# Binder substitutions against a bacterial GNAT acetyltransferase

The target was a bacterial protein of the acetyltransferase (GNAT) family.

Target sequence: MIAYEWRGAFTNAEVEALHAAGFGIVRDTTTTADRATRAGADGGRVDGSVGLGRSPGGWWERVRRHSLGWVCARHDGVLVGFVNVAWDGGAHAFVLDTVVAEGSRRQGVGAHLVRIAADQARAAGVDWLHVDFEPHLRGFYLDACGFTPTDAGLIALTA

Starting minibinder, 82 residues: MKTLEELLREDPGLIDIFSAAANVHLNRDDPELRERAEQRYIEGVRNGIDLDLVDQLVDIIAEIFGLEELKRKAKAVIAAAR

Predicted structure:
């Protein structure tokens, strides 16, 4: 049985390991051409995935400081799913950093993480929950999670 | 009566009490996780700074999640602190 906790406790190591070995349900910017130039060498995800905020406290300090919340999914105590919900205290929140362990895929963990995030954001008074995703995740976010498609844009601020 | 959004604006730390209650609901079929979440909820209520805000939050939590036994326990803790 998979247990879900909103704003659940986790260690940086658990989330780091899940992102490094897991299959993200978010934009993956890693390419073969970029692999040789990244600090920290090969680890699956871009080095910045655990150091995005570059905080001394890592994932725990970053999400505790900046997010409305997050959801931890655990099977027998092992972290098998994670989603981060960023916000600024206003009417909008953003689904970030969704990841599910390979062994837990196709059990609805990803959609359940997002449903919990949406329910909690709604309870907190958020009017709009946002996500951005690569095209191959369209079925997951639009059909399984129920997001309405809209126009969106990205400006790459790296390199 | 204030909304959840208004309570969180006045005391952002109240999100910990709300989150504990959400976890009681989410884990209602897992006795070990449910009991830990209930303990965190009651501890948050006990440690609340503004008892009037905590009291309103307890009512809102019950409206959202039900949890009537937990509401009764929380109200008793608030009453003992006043």
């Amino acid at each position: 049985m998979i247990a879900y906790e909103w704003r659940g406790a986790f260690t940086n190591a658990e989330v780091e390991a899940l992102h490094a070995a897991g299959f993200g349900i978010v934009r993956d910017t890693t390419t073969t051409a970029d692999r040789a130039t990244r600090a920290g060498a090969d680890g699956g995800r871009v080095d910045g995935s655990v150091g995005l905020g570059r905080s001394p406290g890592g994932w725990w300090e970053r999400v505790r400081r900046h997010s409305l919340g997050w959801v931890c999914a655990r099977h027998d105590g092992v972290l098998v799913g994670f989603v981060n919900v960023a916000w600024d205290g206003g009417a909008h929140a953003f689904v970030l950093d969704t990841v599910v362990a390979e062994g837990s895929r196709r059990q609805g963990v990803g959609a359940h993480l997002v449903r919990i995030a949406a329910d909690q954001a709604r309870a907190a008074g958020v009017d709009w929950l946002h996500v951005d995703f690569e095209p191959h995740l369209r079925g997951f976010y639009l059909d399984a999670c129920g997001f309405t498609p809209t126009d969106a844009g990205l400006i790459a601020l790296t390199a | 009566m204030k909304t959840l959004e208004e309570l969180l604006r006045e005391d952002p730390g109240l999100i910990d009490i709300f989150s504990a209650a959400a976890n009681v609901h989410l884990n209602r079929d897992d006795p070990e996780l449910r009991e830990r979440a209930e303990q965190r909820y009651i501890e948050g209520v006990r440690n609340g700074i503004d008892l009037d805000l905590v009291d309103q939050l307890v009512d809102i939590i019950a409206e959202i999640f039900g949890l009537e036994e937990l509401k009764r326990k929380a109200k008793a803790v608030i009453a003992a602190a006043r």

All structures and binding effects described here were computed predictions, and none was measured.

## Round 1: L33M/R40K

L33M/R40K, in the binder's third helix, was predicted to be binding-neutral, so the starting design was kept. Binder L33 had only grazed target A3, and methionine brushed target A3 and E5. Binder R40 had formed a salt bridge with target E5, whereas lysine, though still positive, found no steady partner. The bridge therefore seemed dispensable, unless the methionine made up for its loss.

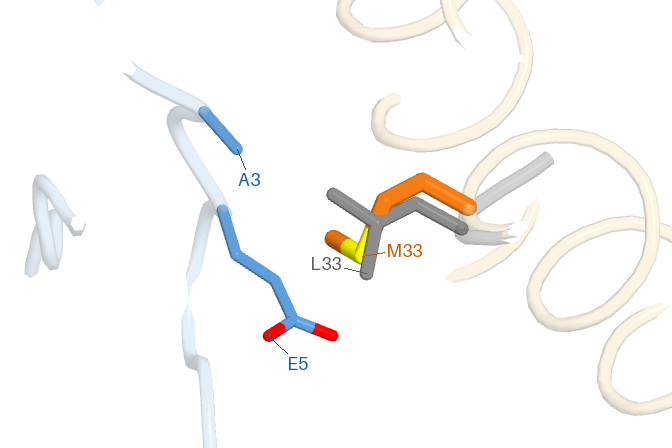
L33M beside target A3 and E5, with the old side chain in gray, the new one in orange and target residues in blue. These views use one predicted model apiece and draw its polar contacts as dashes; only those that persist from model to model count as bonds in the text.

## Round 2: L26P

L26P, in the binder's second helix, was evaluated for its effect on binding, and the prediction was unfavorable. In the starting design, L26 rested against I116 on a target helix, while the proline variant could not be placed on the target with confidence. Proline has less reach than leucine and lacks the amide hydrogen that a helix needs, so it probably disturbed both the contact and the helix presenting it.

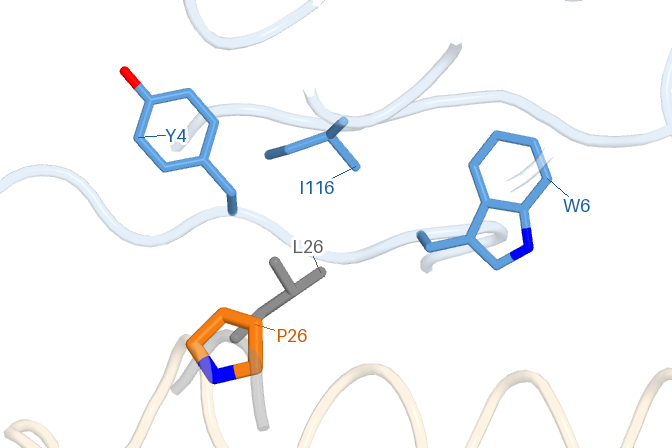
L26P laid onto the earlier design's pose, with target Y4, W6 and I116.

## Round 3: L26V

For L26V, the direction of predicted binding was downward from the starting design. Leucine had made a hydrophobic contact with target I116, and with valine no reliable binding arrangement emerged. Valine is hydrophobic too, but it is shorter, and its branching next to the backbone suits helices less well. Together with the proline result, this suggested that the position needed leucine's length, its helical preference, or both.

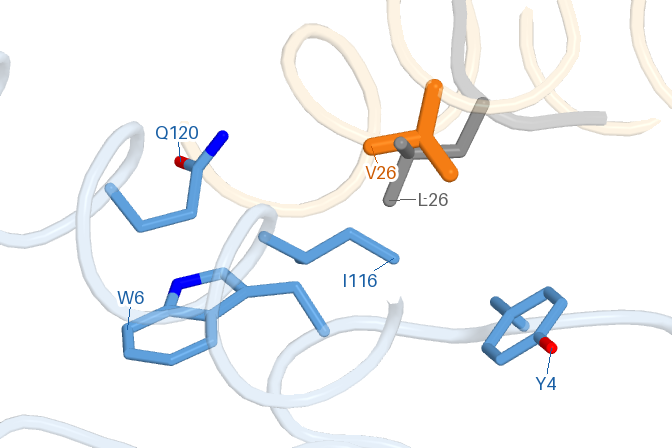
L26V with target Y4, W6, I116 and Q120.

## Round 4: D16N

D16N, in the binder's second helix, was a predicted loss for binding and was dropped. Binder D16 had formed a salt bridge with R7 in a target loop, and the variant's position on the target was uncertain. Asparagine keeps nearly the shape of aspartate while removing its charge, which pointed to the negative charge as the useful feature.

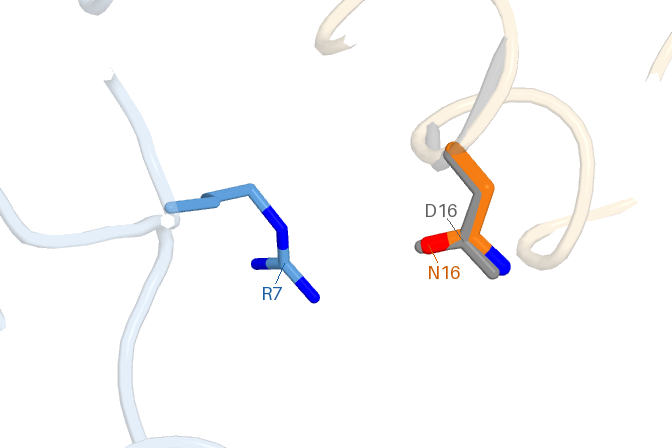
D16N superimposed on the earlier design's pose, beside target R7.

## Round 5: D16A/R40K

D16A/R40K was assessed against the starting design, and the computed effect on binding was unfavorable. It replaced the binder residues that had made salt bridges to target R7 and E5, respectively, and yielded no dependable model of the complex. Since R40K had been tolerated alongside L33M, and D16N had hurt on its own, losing the aspartate was the likelier cause, although this round did not separate the two substitutions.

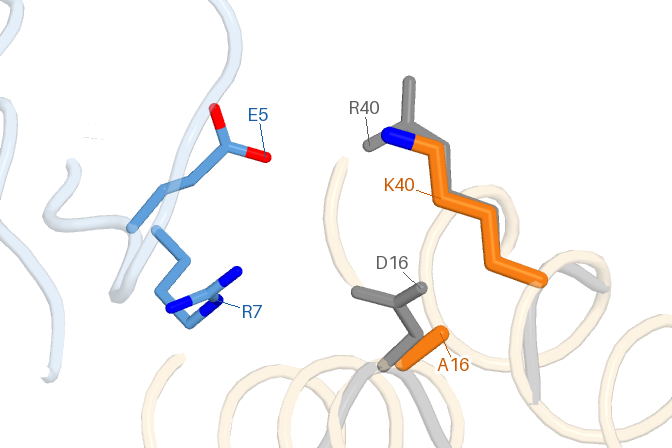
D16A/R40K laid onto the earlier design's pose, with target E5 and R7.

## Round 6: I15T

With I15T, in the binder's second helix, modelled binding moved downward, and the starting design stayed in place. Binder I15 had lain against target R7, while the threonine variant's placement was too uncertain to assign contacts. Arginine has a hydrocarbon stem that a nonpolar neighbor can cover, and the smaller, more polar threonine may have covered it poorly.

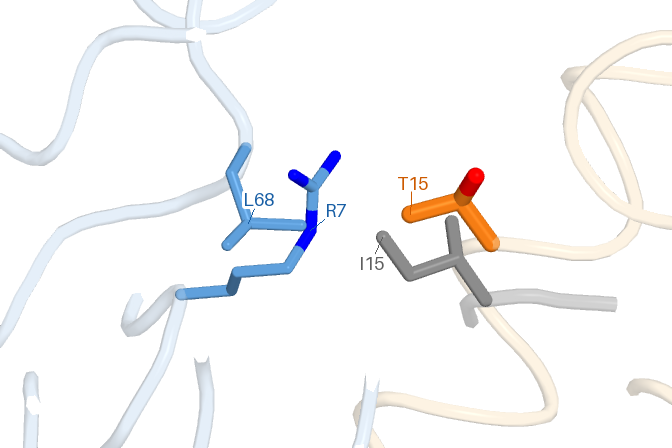
I15T with target R7 and L68.

## Round 7: A22S/L33M

A22S/L33M was binding-neutral in the prediction and was not carried forward. Binder A22, in the second helix, had lightly touched target W6 and Q120, and serine made a hydrogen bond to Q120. Binder M33 again skimmed target A3 and E5. A polar group gives up bonds to water when it enters an interface, which may explain why the pair gained a hydrogen bond but no clear advantage.

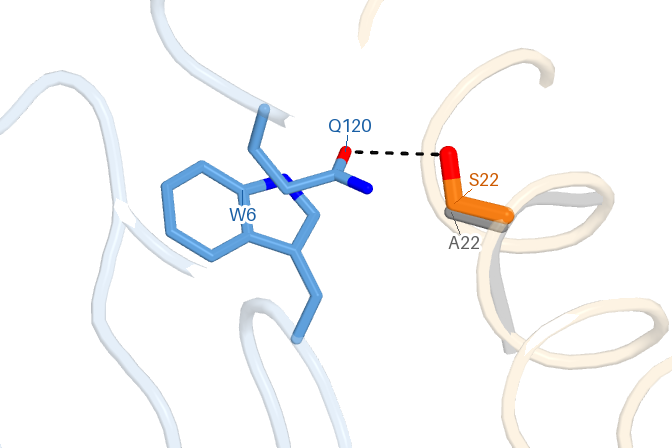
A22S with target W6 and Q120.

## Round 8: L4R

L4R, in the binder's first helix, was evaluated for binding, and the prediction was favorable, making this the best design so far. Leucine had sat against target A123 and A124 at the end of a helix, and arginine made a hydrogen bond to the backbone of A123. Carbonyl groups at a helix's C-terminal end often lack partners and suit a positive donor.

Contacts also appeared further along the binder: L8 met target A124, and R9 leaned on target G89 and bonded to its backbone. The benefit may thus have come from a better seating of the first helix as a whole.

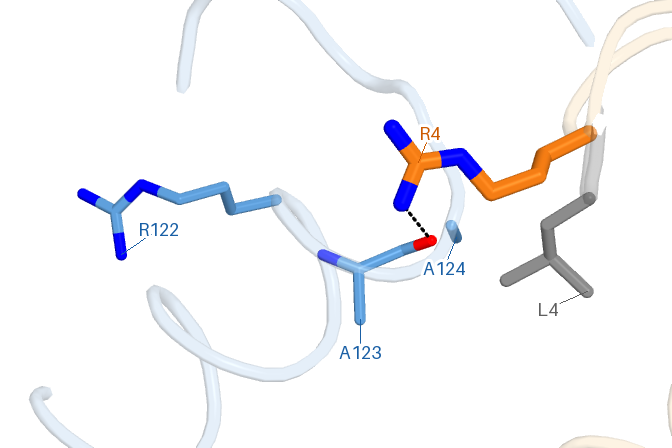
L4R with target R122, A123 and A124.

## Round 9: E5R

For E5R, added to the binder carrying L4R, the direction of predicted binding was steeply upward, and the substitution was kept. The glutamate had made only glancing contacts around the target loops bearing W87 and G125. Arginine nestled against target W87, G90, A91 and G125, donated a hydrogen bond to the G125 backbone, and formed a salt bridge with D127. Its own backbone bonded to that of target A124, and binder I64 came to rest on target A123.

The charge reversal offered a plausible explanation. Target D127 would tend to repel glutamate and attract arginine, whose long side chain could also lie along the tryptophan and the small loop residues.

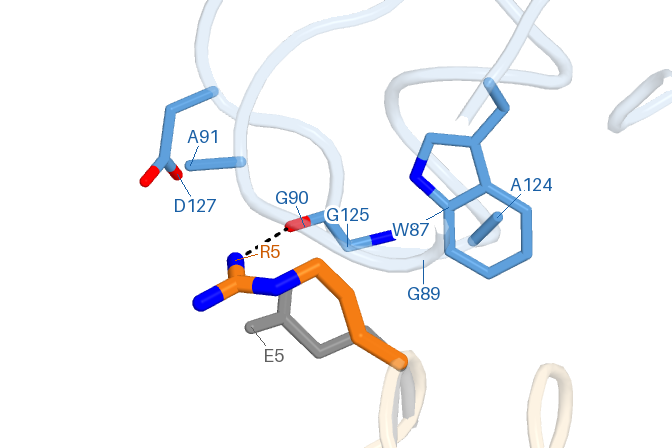
E5R with target W87, G89, G90, A91, A124, G125 and D127.

## Round 10: R5L/I15F

R5L/I15F was a large predicted loss for binding, so L4R/E5R remained the best design so far. Binder L5 still met target W87 and G125 but lacked arginine's hydrogen bonds and its salt bridge to D127. Binder F15 kept isoleucine's contacts with target R7 and L68 and also reached W87. Meanwhile, the bridge between binder D16 and target R7 disappeared.

Given round 9, removing R5 probably accounted for much of the loss. The bulky phenylalanine could also have displaced its neighbor D16, however, and neither substitution was tried alone.

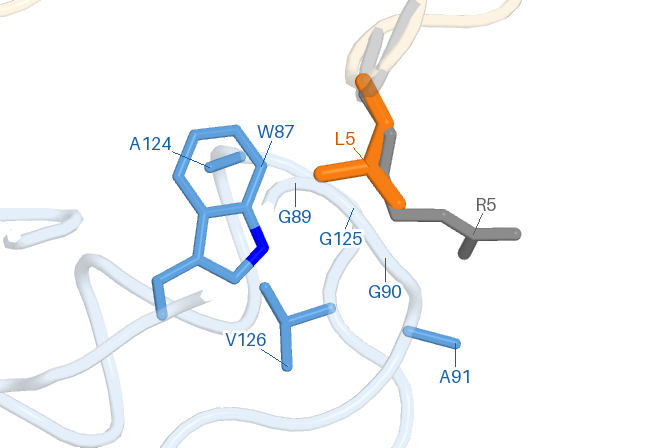
R5L with target W87, G89, G90, A91, A124, G125 and V126.

## Round 11: I15R/S19A

I15R/S19A, in the binder's second helix, was assessed for binding, and the computed verdict was favorable, so both joined L4R/E5R in the best design so far. Isoleucine had touched target R7 and L68. Arginine stayed against R7, despite their like charges, and added a hydrogen bond to the backbone of target S67. At binder position 19, alanine gave up serine's hydrogen bond to target R7 and fitted against both W6 and R7. Binder I64 lost its contact with target A123.

Unlike threonine, arginine may have been long enough to cover target R7 while reaching a polar partner, and alanine may have steadied the helix. Because they arrived together, neither could be given the credit.

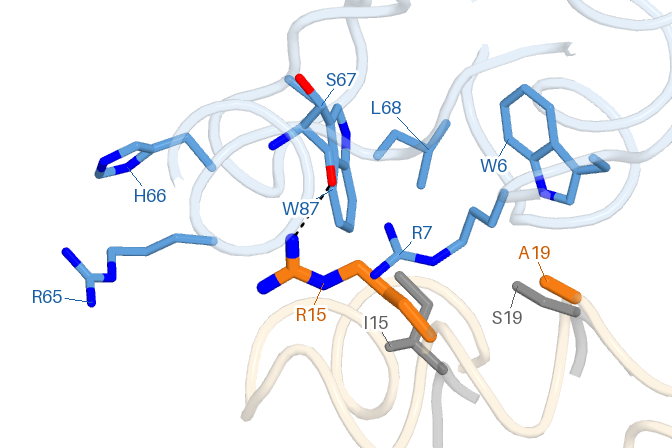
I15R/S19A with target W6, R7, R65, H66, S67, L68 and W87.

## Round 12: R4V

With R4V, predicted binding moved in neither direction to any clear degree, and the best design so far was retained. Binder R4 had touched target A123 and bonded to its backbone, whereas valine sat against target A124. That hydrogen bond thus appeared unnecessary in this design. Perhaps the gain in round 8 had owed something to removing leucine, or perhaps binder R5 now held the first helix well enough.

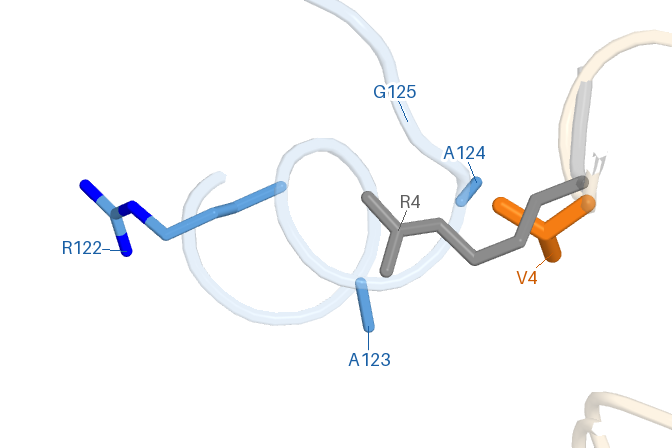
R4V with target R122, A123, A124 and G125.

## Round 13: R4A

R4A was computed to be binding-neutral as well, and arginine was kept. Like valine, alanine traded the contacts with target A123 for one with A124. Binder R5 regained its backbone hydrogen bond with target A124 and binder I64 returned to target A123, while binder F18 lost touch with A124. These adjustments may have offset one another, and position 4 appeared to need neither charge nor length at this stage.

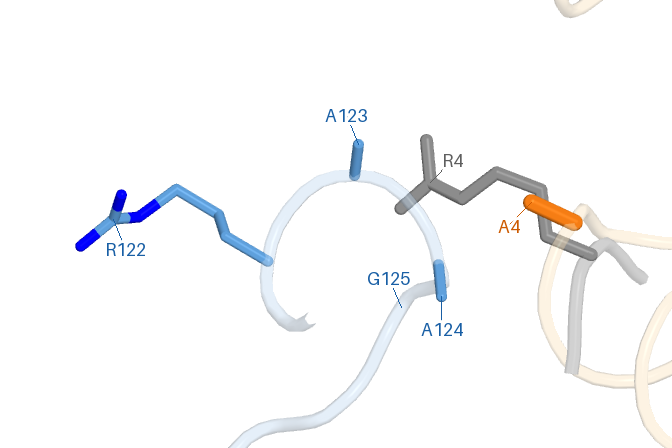
R4A with target R122, A123, A124 and G125.

## Round 14: L26P

L26P was evaluated again, now in the best design so far, and the prediction for binding was strongly unfavorable. Binder L26 had been tucked against target Y4 and I116, and proline once more left the complex without a trustworthy arrangement. The contacts gained elsewhere since round 2 did not compensate, consistent with proline distorting a helix that carried much of the interface. Leucine was retained.

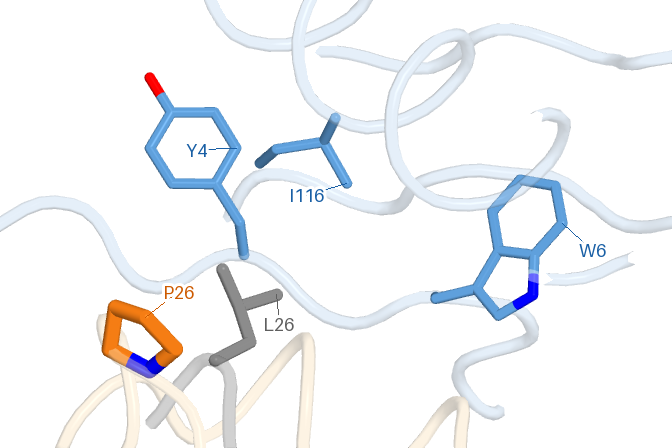
L26P superimposed on the earlier design's pose, with target Y4, W6 and I116.

## Round 15: F65R

For F65R, in the binder's fourth helix, the direction of predicted binding was downward, and it was not kept. Phenylalanine had only brushed target Q120 and A123, arginine made no lasting target contact, and binder R15 gained a contact with target W87. These contacts did not explain the loss. One possibility was that the aromatic ring supported the binder's own fold.

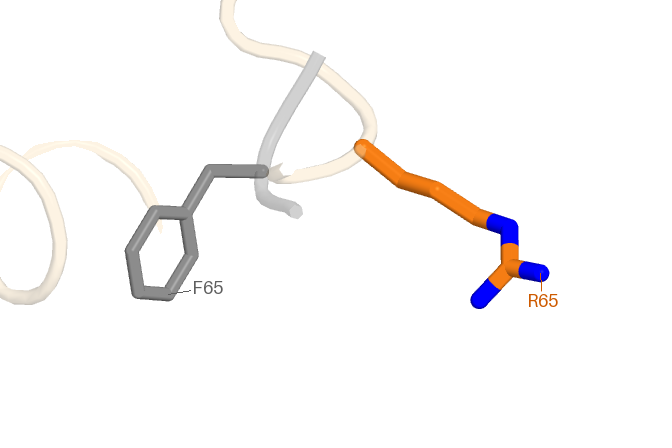
F65R with the old binder laid onto the new pose and no target residue close enough to be drawn.

## The final design and what the target favored

The best design overall came from round 11 and carried L4R/E5R/I15R/S19A. Its predicted binding was far better than that of the starting design, and its interface was modelled with confidence.

Final sequence: MKTRRELLREDPGLRDIFAAAANVHLNRDDPELRERAEQRYIEGVRNGIDLDLVDQLVDIIAEIFGLEELKRKAKAVIAAAR

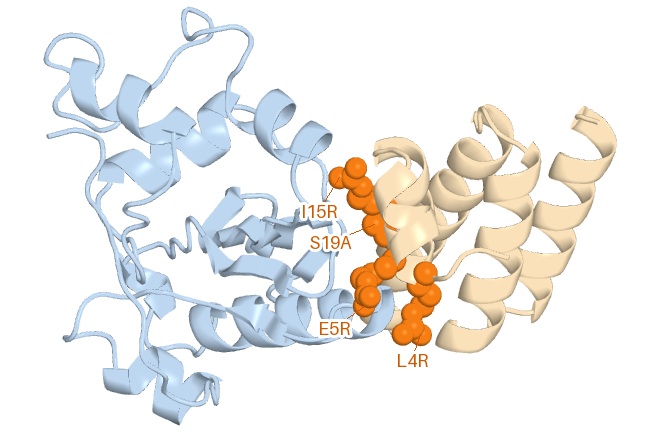
The whole final complex, with the target in pale blue, the binder in pale orange and the side chains that differ from the start as orange spheres.

On the binder's first helix, the predictions most clearly favored arginine at position 5, lying along target W87 and pairing with D127. Binder L8 and R9 added contacts around the same tryptophan. Position 4 did better with arginine than with leucine, but later accepted valine or alanine.

On the second helix, they favored a negative charge at position 16, facing target R7 and R64, and leucine at position 26, against target Y4 and I116. Binder R15 and A19 were favored as a pair. Other contacts came from binder residues that were never varied: F18 lay against target A123 and A124, N23 and N27 bonded to the backbone of the target strand at W6 and Y4, and R36, on the third helix, paired with target E5. Binder R40 also bridged to E5 but seemed less critical.

The changes to avoid, according to the predictions, were proline or valine at binder position 26, loss of the charge at 16, threonine at 15, arginine at 65, glutamate at 5, and leucine at 5 combined with phenylalanine at 15.